Side-chain changes in an antibody Fv against an Oscillospiraceae pathogenicity locus protein

The target was a pathogenicity locus protein from Oscillospiraceae, or possibly one domain of it: MPALTKAQRAMMSKNKDDLKLTALPGIGPRIGKYLNDVGFYRVGDLKGENAEDLYARNNVIRGFEDDPCFLYVFRMAIYFAEHDVQDPELLQWWRWRRPDEGPQGEKHTEE

The starting binder was this antibody Fv: VH: QVQLVQSGAEVKKPGASVKVSCKASGYNSEDYDIHWVRQAPGQGLEWMGYIDEHDGGTKYNEKFKGKATMTSDTSASTAYMELSSLRSDDTAVYYCARSYVFERTFEYWGQGTTVTVSS VL: DIVMTQSPSTLSASVGDRVTITCKASQSIDDFVAWYQQKPGKAPKLLISSADDLESGVPSRFSGSGSGTEFTLTISSLQPDDFATYFCQQEEPFYTTFGQGTKLEIK

Co-folded model of the target and the binder:
Amino acid sequence: MPALTKAQRAMMSKNKDDLKLTALPGIGPRIGKYLNDVGFYRVGDLKGENAEDLYARNNVIRGFEDDPCFLYVFRMAIYFAEHDVQDPELLQWWRWRRPDEGPQGEKHTEE
Amino acid sequence: QVQLVQSGAEVKKPGASVKVSCKASGYNSEDYDIHWVRQAPGQGLEWMGYIDEHDGGTKYNEKFKGKATMTSDTSASTAYMELSSLRSDDTAVYYCARSYVFERTFEYWGQGTTVTVSS
Amino acid sequence: DIVMTQSPSTLSASVGDRVTITCKASQSIDDFVAWYQQKPGKAPKLLISSADDLESGVPSRFSGSGSGTEFTLTISSLQPDDFATYFCQQEEPFYTTFGQGTKLEIK
């Protein structure tokens, strides 16, 4: 039987608030550490947060403006935390780029 | 089983171009990047850049901008790297490798493709 | 670019020896370092990620340590299979670099 994706496993969790942040698609050890550095450890901790604020706070800790893809991941993570049921397409972090964000020629599109 | 299979060895003359393929299997490509790494004879590993498997977005090592072009065919689960205007110092083994997005550990590698440029 | 400098460039050792390979980063990179083993004609094999996380299937005689700018790979009791070239790698998300390599040879 094929293995479940991270998104599929996260959507199937009975207690989504207690999921480790690294259980979410697009969040590996690096993004997990970045979110820990700004005070978040479990998915439930993200409820009510503002992605732009988290991104700005992370940039301060890193000492430079990080790639905007991290902002897109933060938006997706907050969406996951704030809904009991998720649309699988909205767990694709690249869909969280707004039309006026990103470098010229950016291939990610918001639908 | 995750597997990266590269195209066969190439012998080229200076000034020619070469396109190396890397066919991926055994995983869902949603959150992964394919990287290209060069190793000249008797030398170390040199990162060339990556291509994002889900949308074809790229990042290049500045050294290889204008020399290398990375593309993908998502329907065939295949990444490509093309070298243009070949010179003898482009002789090397070229590897593809997979990483999770925003991570840069390469758990899975292709077998390597030897490109030899000689007159 | 973050330069990763390995030492020594070549290391001669005998089966059973304890060996240590060092990698120094040109700036602080936290613990974002990986180590690879490469045998002639083969692709590199990941041994360690995040400075000290041993990959599944890698023998426990391999270990990593360090943070900031200095990192080490240690083989506690060298085996015949361990004679190879070893590379460190800094793991920046958008631009990565490798050390120049350390060739571990039989004495």

Residues are numbered sequentially along each chain, without an antibody numbering scheme. All structures and outcomes here were computed, and none was measured.

The site combined the target's Gly26 to Lys33 stretch with a hydrophobic patch formed by Ile31, Cys69, Phe70, Val73, Trp93 and Trp94. In CDR-H3, heavy-chain Phe102 lay against that patch, with heavy-chain Tyr100 by target Lys6 and Gly26 and heavy-chain Glu103 by target Arg30. Light-chain Phe32, Glu91 and Pro93 also gathered around that arginine. Each trial was built on the running best, initially the starting binder, and compared with it.

1. The binder was modified through heavy-chain Val101Phe + light-chain Phe32Trp, and its predicted affinity fell sharply. The valine, in CDR-H3, had rested on target Trp93, and the phenylalanine, in CDR-L1, on target Arg30 and Lys33. Both changes added bulk, but the variant could not be placed reliably on the target, so neither could be singled out.

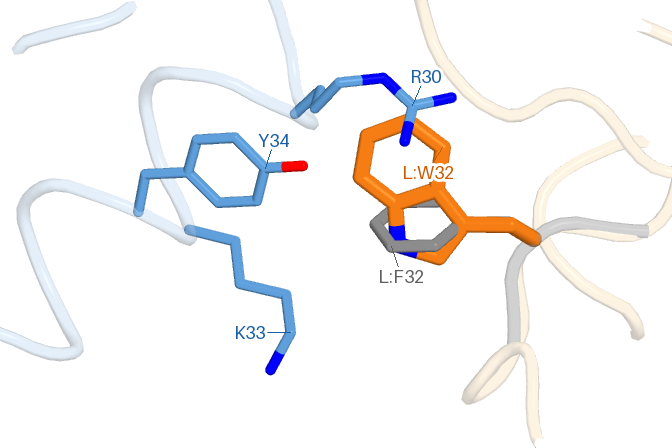
Light-chain Phe32Trp near target Arg30, Lys33 and Tyr34, with the variant laid onto the earlier pose (old side chain gray, new one orange, target residues blue). These views use one predicted model apiece and draw its polar contacts as dashes; the description keeps to bonds found in a majority of the models.

2. With heavy-chain Thr58Met + light-chain Phe32Trp, predicted affinity fell steeply. The threonine, in CDR-H2, had made no lasting contact with the target, and again no dependable pose emerged. The shared tryptophan suggested that it was poorly tolerated in this background, although it was not tested alone.

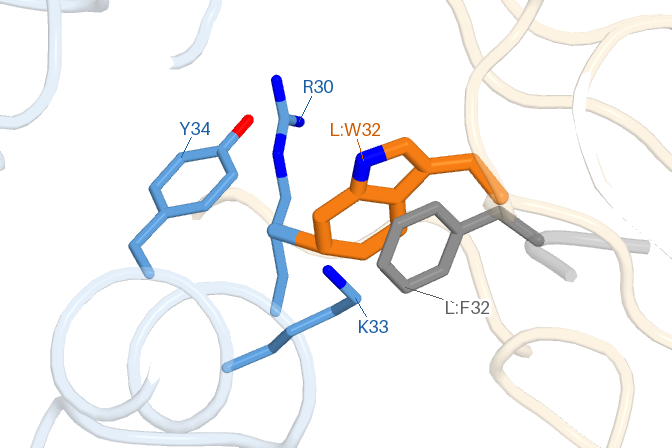
Light-chain Phe32Trp beside target Arg30, Lys33 and Tyr34.

3. Carrying heavy-chain Asp31Pro + Tyr100Arg, the binder was predicted to bind far more weakly than the running best. The aspartate, in CDR-H1, had only grazed the target, whereas the tyrosine had covered target Gly26 and Gly28 and hydrogen-bonded to Lys6 and the Gly26 backbone. Arginine might be repelled by that lysine, and proline restricts a loop's backbone, but the pose was too uncertain to confirm either effect.

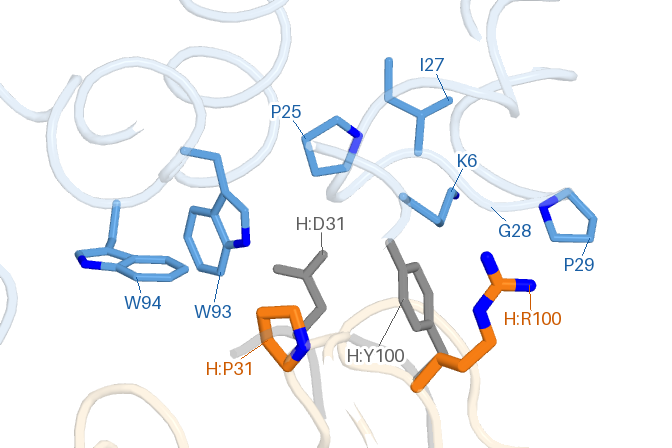
Heavy-chain Asp31Pro + Tyr100Arg laid onto the earlier pose, near target Lys6, Pro25, Gly28, Trp93 and Trp94.

4. Light-chain Glu92Tyr + Phe94Lys modified CDR-L3, and computed affinity fell. The glutamate had brushed target Arg30, while the tyrosine lay against target Arg62 and Phe64. The lysine met target Glu111, giving up the phenylalanine's contacts with target Asp67 and Phe70. The binder shifted and gained a salt bridge to target Lys107, which apparently did not make up for contacts lost at Phe70, Lys33 and Trp93.

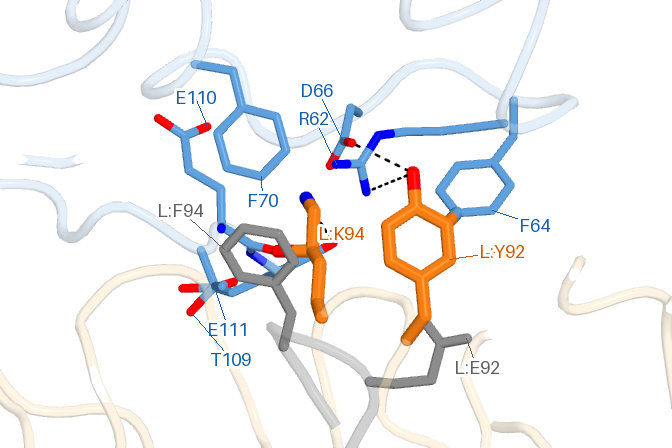
Light-chain Glu92Tyr + Phe94Lys among target Arg62, Phe64, Phe70 and Glu111.

5. With heavy-chain Thr58Met alone, predicted affinity stayed about where it was. Neither residue engaged the target consistently, which probably explained the indifference. The starting binder remained the running best.

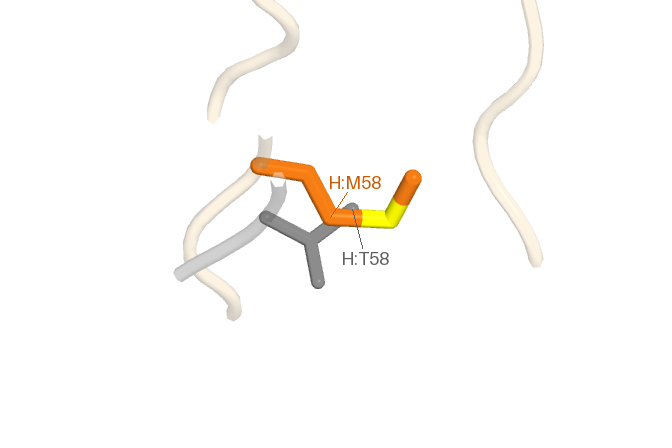
Heavy-chain Thr58Met, with no target residue near enough to draw.

6. Carrying heavy-chain Asp55Asn + light-chain Phe32Asn, the binder was impaired in modelled binding. Heavy-chain position 55, in CDR-H2, had no stable contact before or after. The light-chain asparagine hydrogen-bonded to target Arg30 and Tyr34, replacing the ring's packing on Arg30 and Lys33, while heavy-chain contacts with target Trp93 and Trp94 were lost. A small amide may have been a poor substitute for a broad ring against those long side chains.

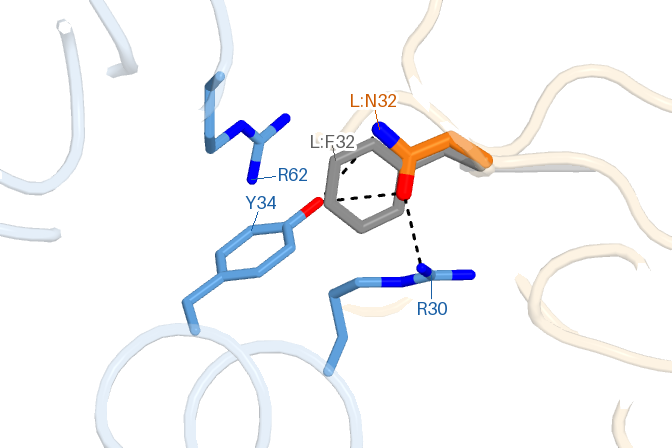
Light-chain Phe32Asn with target Arg30, Tyr34 and Arg62, the old binder laid onto the new pose.

7. The binder was altered through heavy-chain Thr58Met + light-chain Pro93Arg, and its predicted affinity rose. The proline, in CDR-L3, had sat against target Arg30 and Phe70. In a shifted pose, the arginine lay on target Phe64 and formed a salt bridge with Glu110. It also approached the like charge of target Arg62, perhaps offset by a new salt bridge from light-chain Glu92 to that residue. The methionine still had no steady contact and had been neutral alone, making the arginine the likelier cause. Both changes were carried forward.

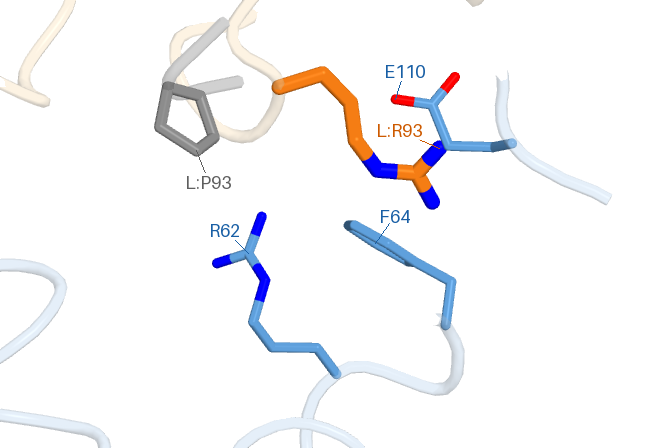
Light-chain Pro93Arg with target Arg62, Phe64 and Glu110, the old binder laid onto the new pose.

8. With heavy-chain Phe102Gln, expected affinity fell. Glutamine kept the backbone hydrogen bond to target Arg30 and the packing on Ile31 and Cys69, but lost Gly26, Phe70, Val73 and Trp93. A slimmer, polar side chain probably covered the hydrophobic patch too poorly.

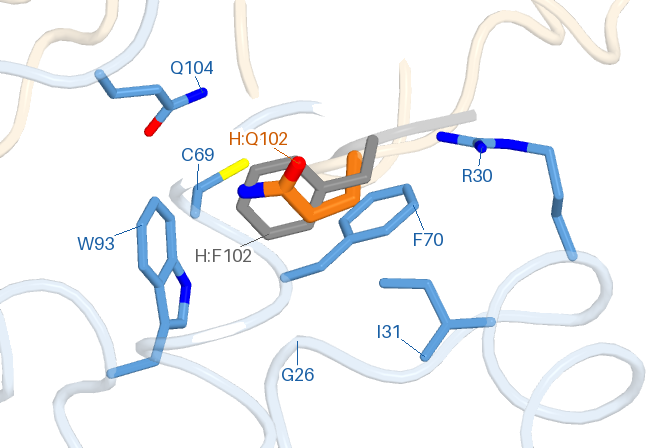
Heavy-chain Phe102Gln among target Arg30, Ile31, Cys69, Phe70 and Trp93.

9. Carrying heavy-chain Phe102Tyr, the binder was greatly impaired in predicted binding. Only a hydroxyl had been added, yet no trustworthy pose remained. The nonpolar surroundings of the ring may have offered that group neither room nor a hydrogen-bond partner.

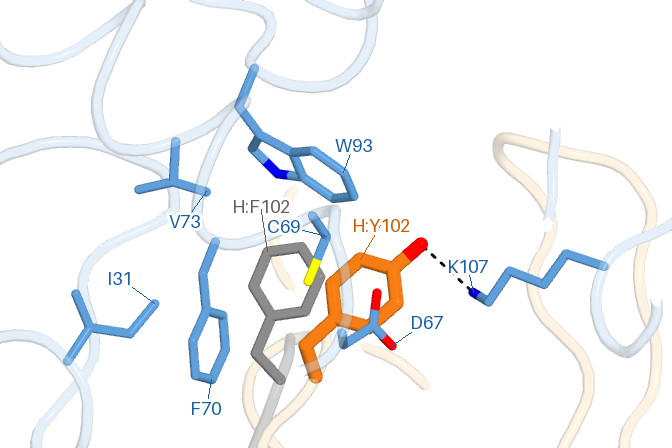
Heavy-chain Phe102Tyr near target Ile31, Cys69, Phe70, Val73 and Trp93.

10. Heavy-chain Asp52Leu + light-chain Phe94Tyr modified the binder, and its computed affinity held roughly steady. The leucine, in CDR-H2, settled against target Trp93, which the aspartate had scarcely reached. The tyrosine kept the phenylalanine's contact with target His108 but lost Asp67 and Phe70, while heavy-chain Lys59 gained a salt bridge to target Asp67. Gains and losses may have cancelled, and neither change was kept.

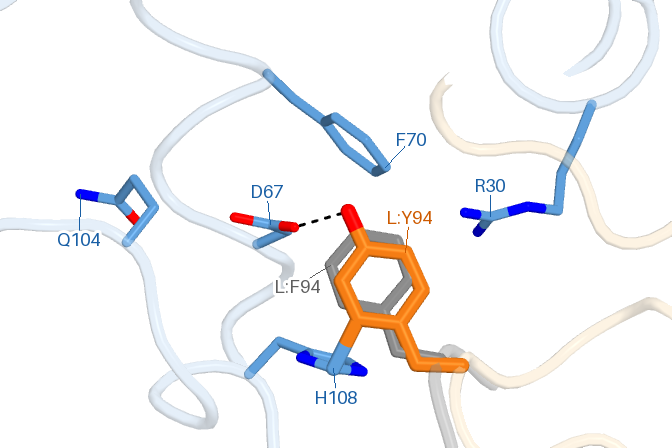
Light-chain Phe94Tyr beside target Asp67, Phe70 and His108.

11. With heavy-chain Asp52Gln + Phe102Arg, predicted affinity dropped sharply. The glutamine found no lasting partner. The arginine formed a salt bridge with target Asp67 and still touched Phe70, but left the rest of the hydrophobic patch and approached the like charge of target Arg30. The binder moved, and heavy-chain Tyr100 lost its hydrogen bonds. Losing the phenylalanine seemed the likelier cause, given trials 8 and 9.

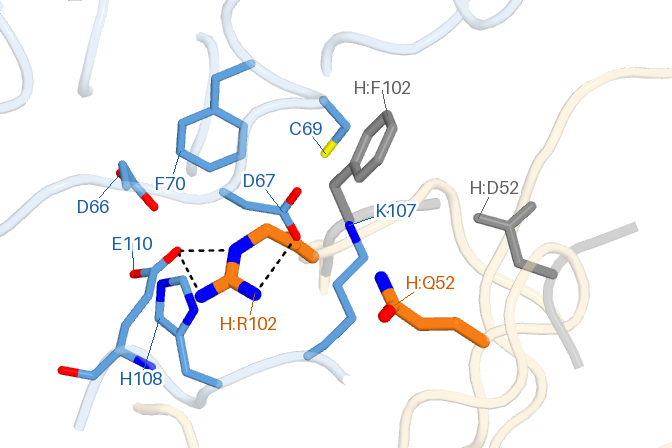
Heavy-chain Asp52Gln + Phe102Arg near target Asp67, Cys69, Phe70 and Lys107.

12. Carrying heavy-chain Val101Phe, the binder was predicted to bind better than the running best. In that design the valine had only skimmed target Gly26, whereas the phenylalanine reached target Trp93 and Trp94. Packing between aromatic rings plausibly outweighed the contact that heavy-chain Glu30 lost with target Trp94. The change was carried forward.

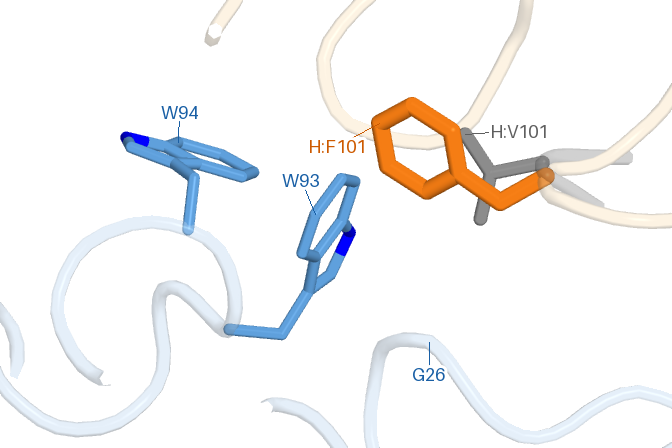
Heavy-chain Val101Phe with target Gly26, Trp93 and Trp94.

13. The same position was modified through heavy-chain Phe101Asp, and modelled affinity fell steeply. Aspartate exchanged the tryptophan packing for a salt bridge with target Lys107, while heavy-chain Glu103 and light-chain Glu91 lost contacts with target Arg30. An ion pair apparently could not replace hydrophobic surface here.

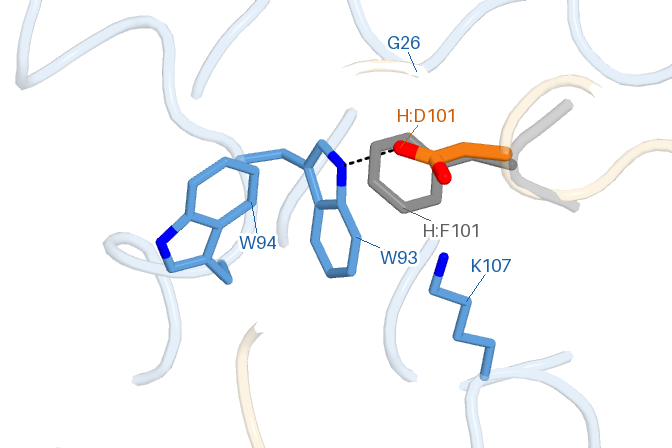
Heavy-chain Phe101Asp with target Trp93, Trp94 and Lys107.

14. With heavy-chain Glu103Ser + light-chain Tyr95Trp, predicted affinity fell a long way. The glutamate had lain along target Pro29 and Arg30 and hydrogen-bonded to the Arg30 backbone, and the tyrosine, in CDR-L3, had touched target Glu110. Serine may have been too short to keep that bond, but the pose was unreliable and the two effects could not be separated.

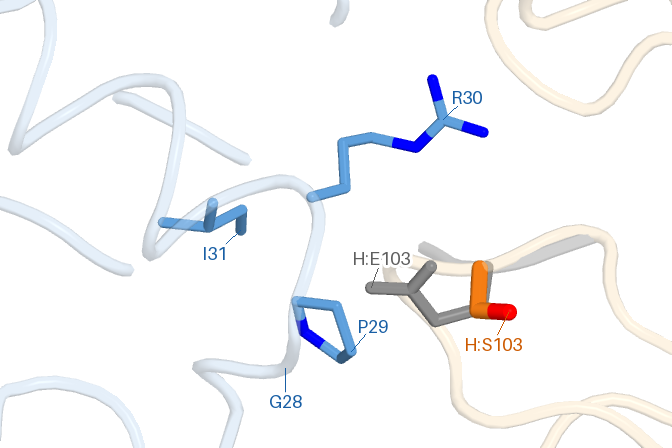
Heavy-chain Glu103Ser laid onto the earlier pose, beside target Gly28, Pro29, Arg30 and Ile31.

15. Carrying heavy-chain Gly57Arg + Tyr100His, the binder was severely impaired in computed binding. The glycine, in CDR-H2, had made only glancing contact with target Lys107, and the variant had no well-defined pose. Histidine might not reach the tyrosine's partners, target Lys6 and Gly26, or the arginine might be repelled by target Lys107.

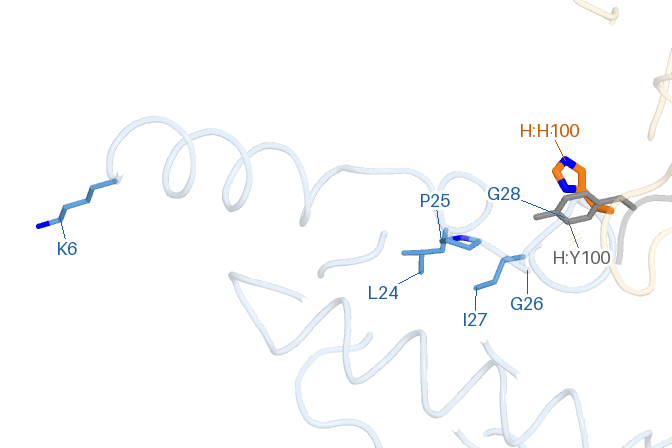
Heavy-chain Tyr100His near target Lys6 and the Leu24 to Gly28 loop.

16. Light-chain Phe32Tyr modified the binder, and its predicted affinity fell sharply. Phenylalanine had contacted target Arg30, Lys33 and Tyr34, but tyrosine kept only Arg30. The pose moved, and although that arginine gained other light-chain partners, it lost its hydrogen bonds to the backbones of heavy-chain Phe102 and light-chain Glu91. The hydroxyl may have favored a poorer arrangement around it.

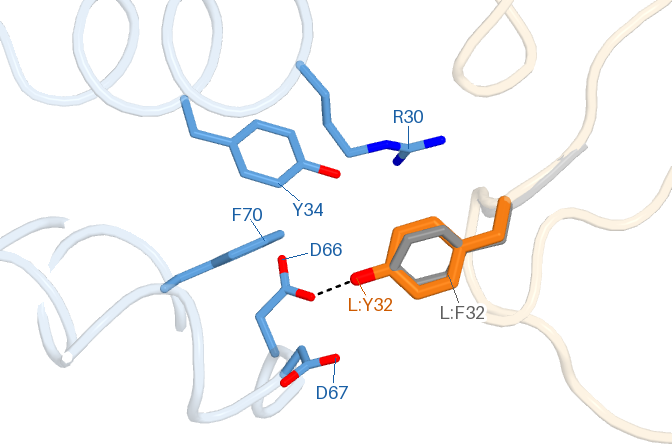
Light-chain Phe32Tyr with target Arg30, Tyr34 and Phe70, the old binder laid onto the new pose.

17. With light-chain Phe94Tyr alone, expected affinity was essentially unchanged. As in trial 10, the ring kept target His108 and lost Asp67 and Phe70, suggesting that those lost contacts mattered little in this background. The change was not kept.

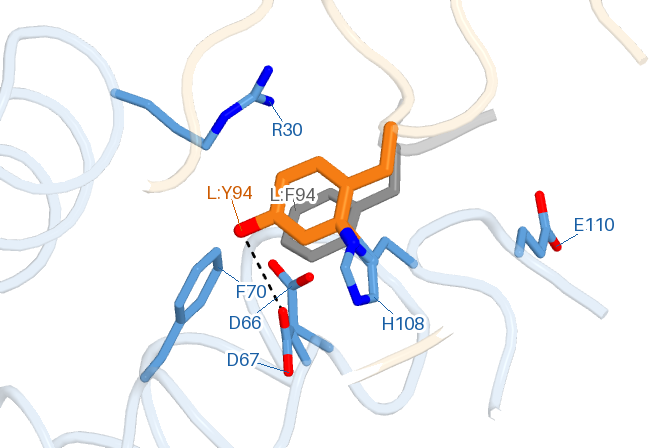
Light-chain Phe94Tyr among target Asp67, Phe70, His108 and Glu110.

18. Carrying heavy-chain Ile34Pro + light-chain Phe32Trp, the binder was improved in predicted binding. Tryptophan kept target Arg30 and Lys33 and exchanged Tyr34 for Pro29. Heavy-chain position 34, in CDR-H1, had no steady contact with either side chain, but the pose shifted: heavy-chain Tyr27 engaged target Ala3 and Leu4, while heavy-chain Glu30 left target Thr5. Proline may have reshaped that loop, though neither change could be credited alone. The contacts did not explain why tryptophan fared so differently in trials 1 and 2. Both changes were kept.

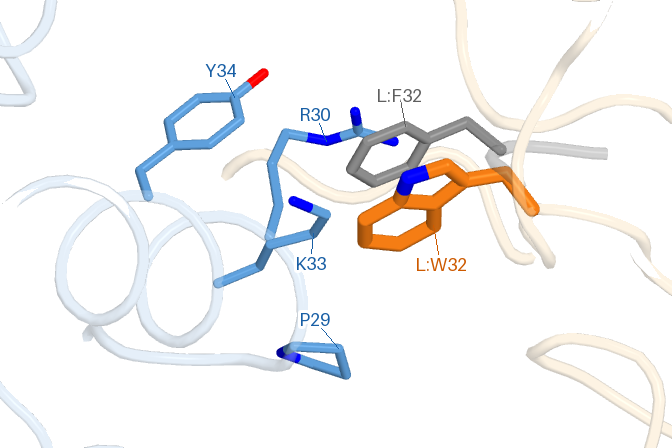
Light-chain Phe32Trp with target Pro29, Arg30, Lys33 and Tyr34.

The overall best, predicted to bind far better than the start, carried heavy-chain Ile34Pro + Thr58Met + Val101Phe and light-chain Phe32Trp + Pro93Arg: VH: QVQLVQSGAEVKKPGASVKVSCKASGYNSEDYDPHWVRQAPGQGLEWMGYIDEHDGGMKYNEKFKGKATMTSDTSASTAYMELSSLRSDDTAVYYCARSYFFERTFEYWGQGTTVTVSS VL: DIVMTQSPSTLSASVGDRVTITCKASQSIDDWVAWYQQKPGKAPKLLISSADDLESGVPSRFSGSGSGTEFTLTISSLQPDDFATYFCQQEERFYTTFGQGTKLEIK

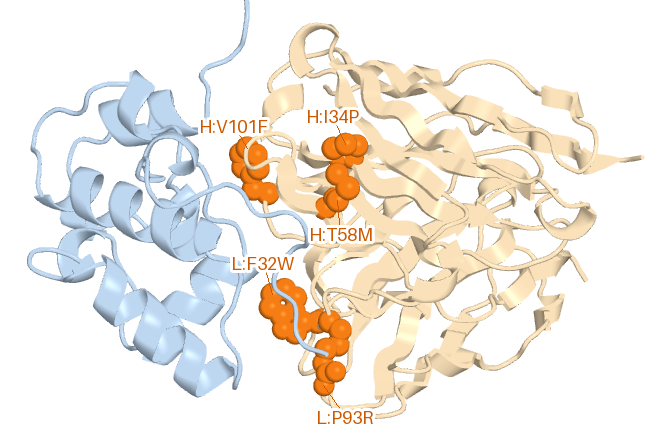
The whole final complex, with the target pale blue, the binder pale orange and side chains that differ from the start as orange spheres.

Against this target, the predictions favored an aromatic CDR-H3. Heavy-chain position 102 did best with phenylalanine on the hydrophobic patch, and position 101 with phenylalanine against target Trp93 and Trp94. They also favored keeping heavy-chain Tyr100 and Glu103, which hydrogen-bonded to the target backbone, although these were only replaced in paired changes.

In the light chain, the predictions favored a ring without a hydroxyl at position 32, lying on target Arg30 and Lys33, with tryptophan succeeding only alongside the other final changes. Arginine suited light-chain position 93, near target Glu110, and position 94 accepted phenylalanine or tyrosine. Around this core, the final model placed heavy-chain Tyr27 on the target's N-terminus and paired charged CDR-H2 residues with target Arg97, Glu106 and Lys107.

The predictions disfavored polar or charged side chains at heavy-chain positions 101 and 102, even when they made a salt bridge, and poses that gave up the backbone hydrogen bonds to target Arg30. At heavy-chain position 102 and light-chain position 32, even the seemingly conservative step from phenylalanine to tyrosine carried a large predicted cost.